The binder covers a surface of a LexA family protein from Microbulbifer that consists of a strand near the C-terminus, the neighboring strands and loops, and a short helix. It is a 78-residue minibinder that pairs its second strand with that target strand and lays its first helix alongside.

Target sequence: MSASVRLFRRRADPGIAPDSIHRWIIQRPHSTYLVRAEGRSMQGLGIHHGSLLVVDRGADLRDKDIVIAGCSDGFLVKQYREAPQRLVSAHPEYPDIVLSRAPEFDLDGVVIASLTKYRSPT

Starting binder: EPEYYRFPFKLGDELFSVKTPSKENAQLLFALALEEYPSDDKKEVKKAGKDLKKQFKENGFDVSDFDLDEFLDDMFNN

In silico complex, binder last:
């Protein structure tokens, strides 16, 4: 999958989020986790390969939210759209996924923040 | 009102950007940026953090109450 994510736990903490940032999660620390984006299919939405994503599994879903969608092949970063409810990528090779016709997809959480590091100077 | 707030910033020679629908995530994003800074020198990271506070404030993100010393002690001692 060109737009997948890898679960990221800074310093391999036994909790949901690393202790060094746990106190700075201001909404639902028990349902919030970090993932690192892999692939380039979401660059048009400002999410690049290697972007660190903050995901809140308890956030209310709104039109145009960036979401983590799960399926049997793993997790994907998509944009949620309403009317009809669908998952969209910013890449022409990935057609929209109309949720009413794609029961194999589950929404895992809403991306509430992202941090992107652009290329290193070397 | 914008759908997402975003701005670029620098830490040393590294260029970053943040994106979030809410400025309430300012302290979280500040902490994450420091975790991504590629230095094992606590004094260097502290200096970068003070500069980063200025960059966040210039872009409307309030991290003035962020306890940089406490965070760095946790980062480097745990």
């Amino acid at each position: 999958m060109s737009a997948s994510v890898r679960l990221f736990r800074r310093r391999a903490d036994p909790g949901i989020a690393p202790d060094s940032i746990h106190r700075w999660i201001i909404q639902r620390p028990h349902s919030t986790y970090l993932v690192r984006a892999e692939g380039r299919s979401m660059q048009g939405l400002g999410i690049h390969h290697g972007s660190l994503l903050v995901v809140d599994r308890g956030a209310d879903l709104r039109d145009k939210d960036i979401v983590i969608a799960g399926c049997s092949d793993g997790f994907l970063v998509k944009q949620y759209r309403e009317a009809p409810q669908r998952l969209v990528s910013a890449h022409p090779e990935y057609p929209d996924i109309v949720l009413s016709r794609a029961p194999e997809f589950d929404l895992d959480g809403v991306v509430i923040a992202s941090l992107t590091k652009y290329r290193s100077p070397t | 009102e914008p759908e997402y707030y975003r701005f670029p910033f620098k830490l040393g020679d590294e260029l970053f950007s943040v994106k979030t629908p809410s400025k309430e995530n300012a302290q979280l994003l500040f902490a994450l940026a420091l975790e991504e800074y590629p230095s094992d020198d606590k004094k260097e990271v502290k200096k970068a953090g003070k500069d980063l506070k200025k960059q966040f404030k210039e872009n409307g993100f309030d991290v003035s109450d962020f306890d940089l010393d406490e965070f760095l002690d946790d980062m480097f001692n745990n």

Every structure and outcome described here is a computational prediction, not a measurement. Each design makes two substitutions in the current lead, the best binder so far. Residues belong to the binder unless marked as the target's.

## K19M and Q27A

What happens with K19M in the pairing strand and Q27A in the first helix? The modelled interface improves. K19 hydrogen-bonds to the backbone of target L45, whereas M19 rests against target I47 and I66, keeping the backbone bond to target S114. Methionine plausibly suits these nonpolar neighbors, although Q27A, which removes a glancing contact with target W24, may contribute. This design becomes the current lead.

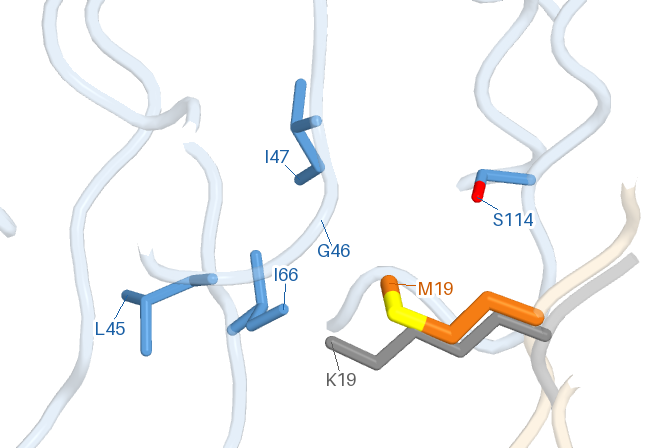
K19M is shown with the old side chain gray, the new one orange, and target L45, I47, I66 and S114 blue. Only one of the repeated predictions is pictured each time, with dashes for its possible hydrogen bonds; the discussion ignores those that don't recur across predictions.

## L32V and D74Y

How do L32V in the first helix and D74Y in the third fare? The pair is computed to be unfavorable. L32 reaches target I21, L34 and L52, but the shorter valine reaches only L52. Y74 trades a salt bridge with target R23 for faint contacts nearby. Either loss could explain the result.

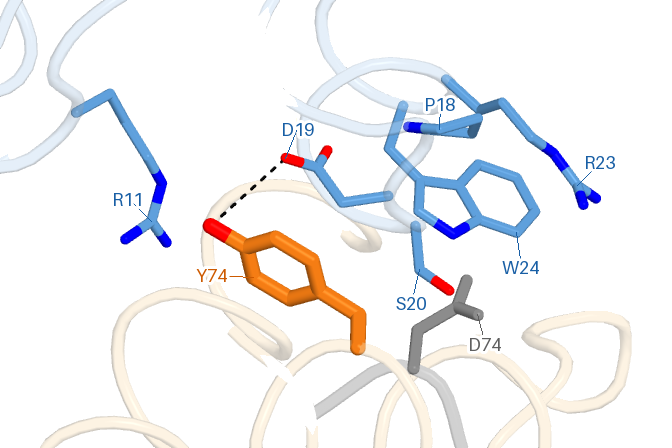
D74Y appears with target R11, P18, D19 and R23.

## L15V and F71Y

What about L15V in the pairing strand with F71Y in the third helix? The modelled interface holds about level, and the current lead stays. V15 preserves both the backbone bond and the packing with target Y118. Y71 loses contact with target S20 and W24, suggesting some tolerance at this helix.

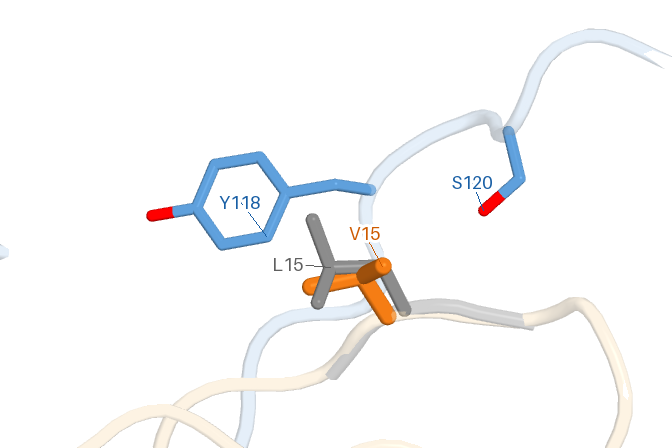
L15V sits beside target Y118 and S120.

## R6K and S17V

What follows from R6K in the first strand and S17V in the second? The modelled interface deteriorates. V17 keeps the backbone bond to target T116 and still lies against target Y118, but has no hydroxyl to hydrogen-bond with that tyrosine. K6 gives up light contact with target L45 and G46, so the cost could come from either position.

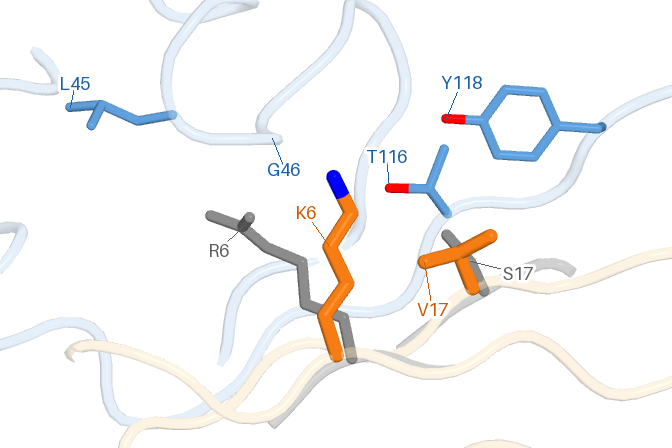
S17V and R6K are drawn with target L45, G46, T116 and Y118.

## A31Q and E70T

How does the binder respond to A31Q and E70T, both near the target's helix? Together they are computed to be unfavorable. Unlike alanine in the current lead, Q31 contacts target W24 and hydrogen-bonds to the backbone of target R23, while T70 loses only a marginal contact with target W24. The contacts do not explain this outcome.

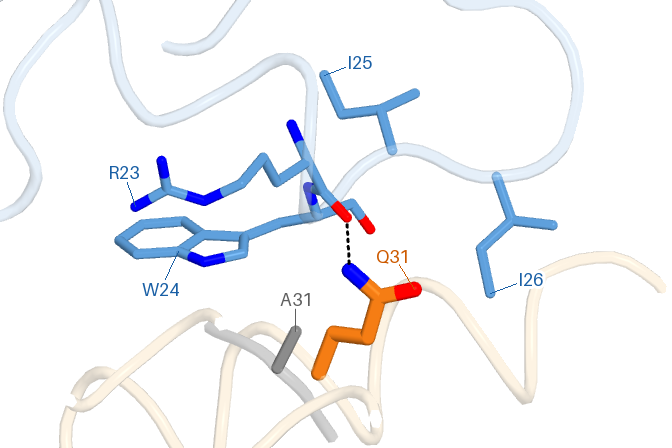
A31Q is shown near target R23, W24, I25 and I26.

## M19F and L29I

What if the pairing strand takes M19F and the first helix L29I? The modelled interface deteriorates. F19 retains target I66 and the backbone bond to target S114 but loses target I47. I29 meets target A113 as leucine does. The rigid ring may fit less well than flexible methionine, though its effect is not isolated.

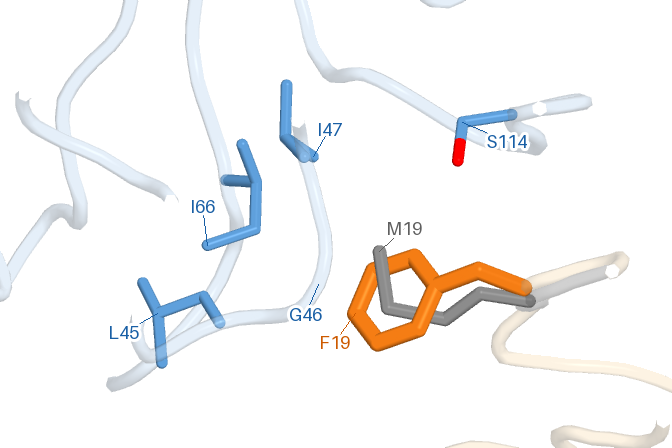
M19F appears among target L45, I47, I66 and S114.

## E3F and L28S

Where do E3F in the N-terminal loop and L28S in the first helix take the design? The combination is computed to be unfavorable. S28 still touches target I25 and adds a hydrogen bond to the backbone of target I26, but no longer reaches target V54. F3 only grazes target D63, K64 and D65. The new bond may be poor compensation for lost hydrophobic packing.

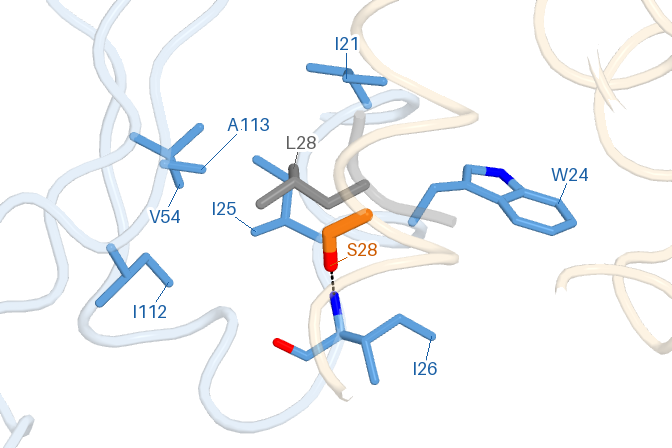
L28S is drawn with target W24, I25, I26 and V54.

## S17M and P21L

What comes of S17M in the pairing strand and P21L in the loop beyond it? The modelled interface deteriorates sharply, and the binder can no longer be placed reliably. In the current lead, S17 hydrogen-bonds to target Y118 and P21 leans on target I112. A long side chain at 17 might crowd the paired strands, but either substitution could be responsible.

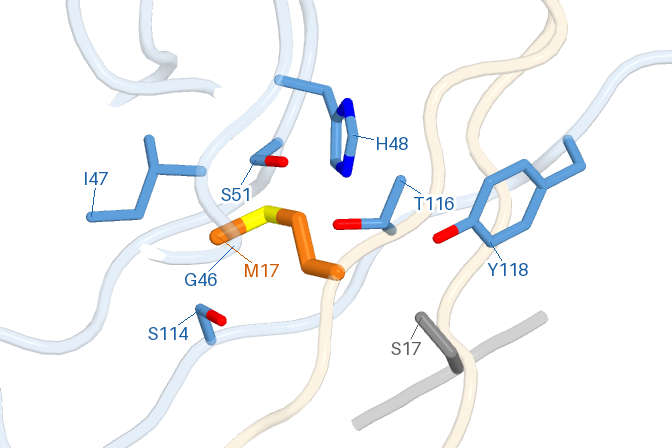
S17M is laid onto the earlier design's pose, near target S114, T116 and Y118.

## Y4V and F16Q

How does the design fare with Y4V in the N-terminal loop and F16Q in the pairing strand? This is computed to be strongly unfavorable, leaving no dependable bound arrangement. Y4 packs against target I66 and hydrogen-bonds to its backbone, while F16 covers target L115 and K117. Removing both rings probably strips away important packing.

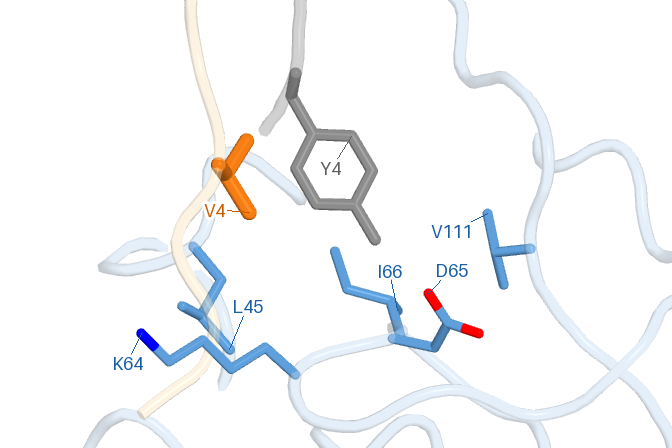
Y4V is overlaid on the earlier design's pose, with target K64, D65, I66 and V111.

## V18L and P21K

What do V18L in the pairing strand and P21K in the following loop do? The modelled interface improves. K21 keeps proline's packing against target I112 and adds a backbone bond to it, plus a salt bridge with target D65. Lysine offers a backbone NH and a positive charge, both of which proline lacks. That is a plausible explanation, since L18, like valine, only brushes target S114 and L115, but the two substitutions are not tested separately. Both enter the current lead.

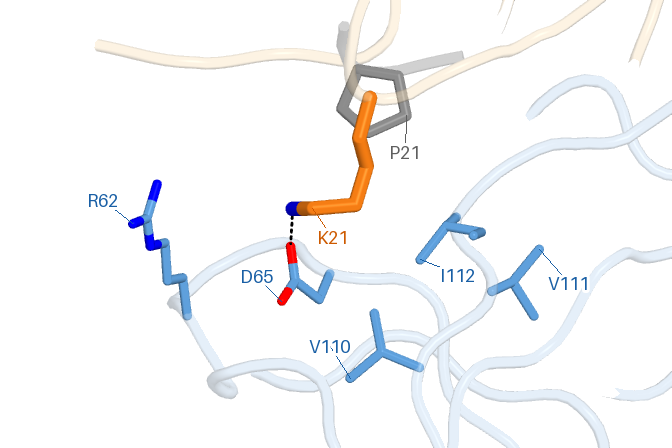
P21K is shown with target D65, V111 and I112.

## E1S and F30L

Do E1S at the N-terminus and F30L in the first helix make a difference? They are computed to be favorable, and both are carried forward. Neither position has a steady target contact before or after. Elsewhere, M19 shifts from target I66 to target G46, N25 and A31 gain packing with target Q27 and W24 respectively, and S17 loses its hydrogen bond to target Y118. The effect may be indirect, and the contacts do not settle its cause.

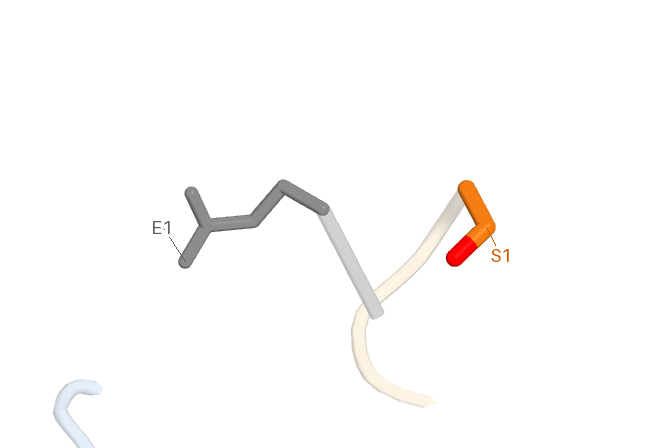
E1S is shown with the old binder laid onto the new pose and no target residue close enough to draw.

## P8T and K42R

And what of P8T in the first strand with K42R in the second helix? The computed effect is about neutral, so the current lead stands. Neither position engages the target with either residue. Elsewhere, S17 regains its bond to target Y118, while N25 leaves target Q27.

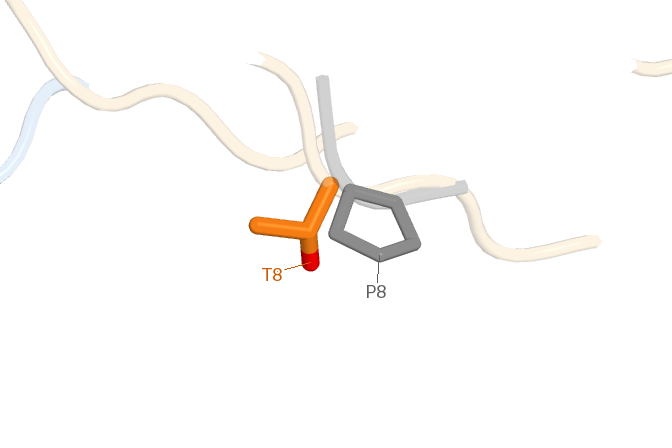
P8T is shown with no target residue near enough to draw.

## E3P and R6H

How do E3P in the N-terminal loop and R6H in the first strand play out? The modelled interface scarcely changes in quality, and neither is kept. Packing from position 3 against target K64 fades to a light touch, as does the hydrogen bond from position 6 to the backbone of target L45. These contacts appear dispensable here.

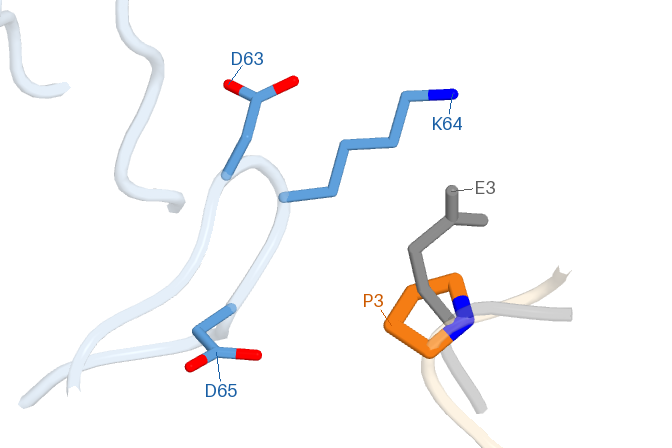
E3P lies near target D63, K64 and D65.

## E3D and F16N

What results from E3D in the loop and F16N in the pairing strand? The modelled interface deteriorates severely, with no trustworthy placement of the binder. In the current lead, E3 contacts target K64 and F16 covers target L115 and K117. Position 3 has tolerated proline, while both designs with a polar residue at 16 fare very badly, so suspicion falls on losing F16.

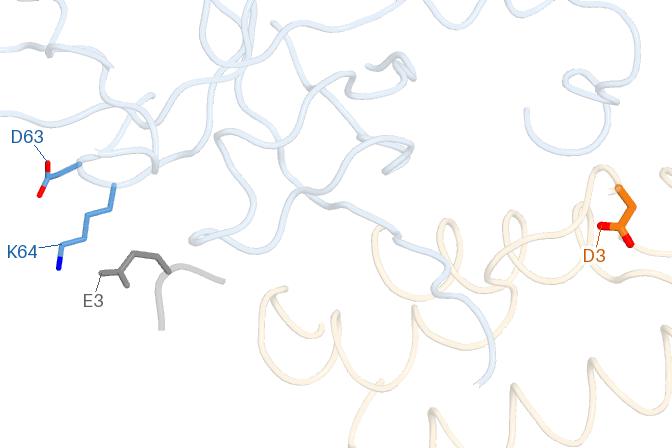
E3D is laid onto the earlier design's pose beside target D63 and K64.

## F9P and A31M

What is the effect of F9P in the first strand and A31M in the first helix? The pair is computed to be highly unfavorable, and the binding pose becomes uncertain. Beforehand, F9 rests on target L115 and A31 on target W24. Proline removes the ring and may disrupt the strand, while methionine may be too large beside the tryptophan.

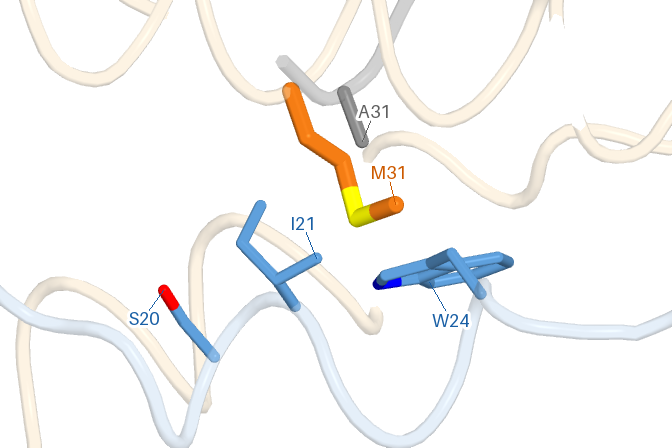
A31M is overlaid on the earlier design's pose, with target S20, I21 and W24.

## E3R and L28F

How do E3R in the loop and L28F in the first helix compare with the current lead? They are computed to be roughly neutral and are not adopted. R3 still contacts target K64 and adds a hydrogen bond to the backbone of target D63. F28 loses target W24 but holds target I25 and V54, which suggests that another large hydrophobic residue can serve here.

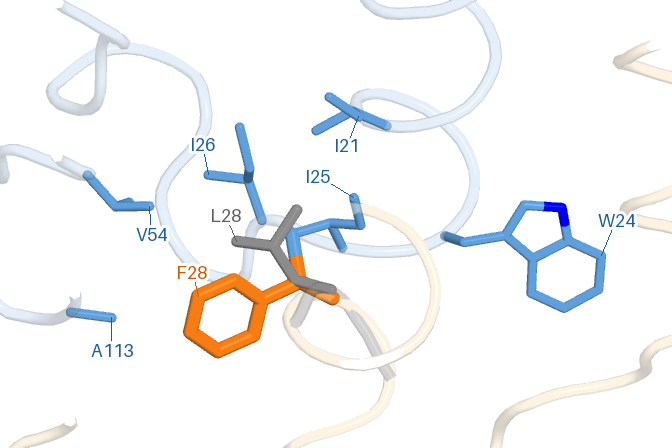
L28F is drawn with target W24, I25 and V54.

## What the target wants

The best design carries E1S, V18L, K19M, P21K, Q27A and F30L. Its interface is confidently modelled and computed to be far more favorable than the starting one.

Final binder: SPEYYRFPFKLGDELFSLMTKSKENAALLLALALEEYPSDDKKEVKKAGKDLKKQFKENGFDVSDFDLDEFLDDMFNN

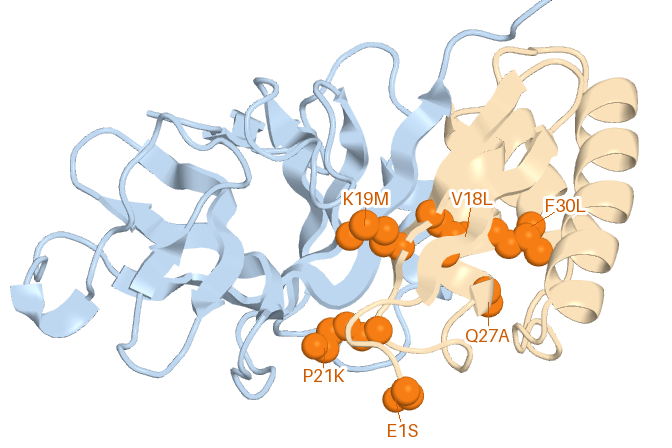
The final complex is shown with the target pale blue, the binder pale orange, and side chains that differ from the start as orange spheres.

The predictions favor a strand whose backbone at positions 15, 17, 19 and 21 pairs with target Y118, T116, S114 and I112. Side-chain preferences are inferences, because the substitutions come in pairs. Along this stretch they point to phenylalanine at 16, a small polar serine at 17, flexible methionine at 19, and lysine at 21 facing target D65. Around it, they point to aromatic Y4 and F9 against target I66 and L115, a large hydrophobic residue at 28 reaching target V54, a small alanine at 31, and leucine at 32 spanning target I21, L34 and L52.

The predictions disfavor polar residues at 16, larger nonpolar ones at 17, a ring at 19, proline at 9, bulk at 31, and shorter side chains at 4, 28 or 32. An added hydrogen bond does not by itself ensure a better modelled interface.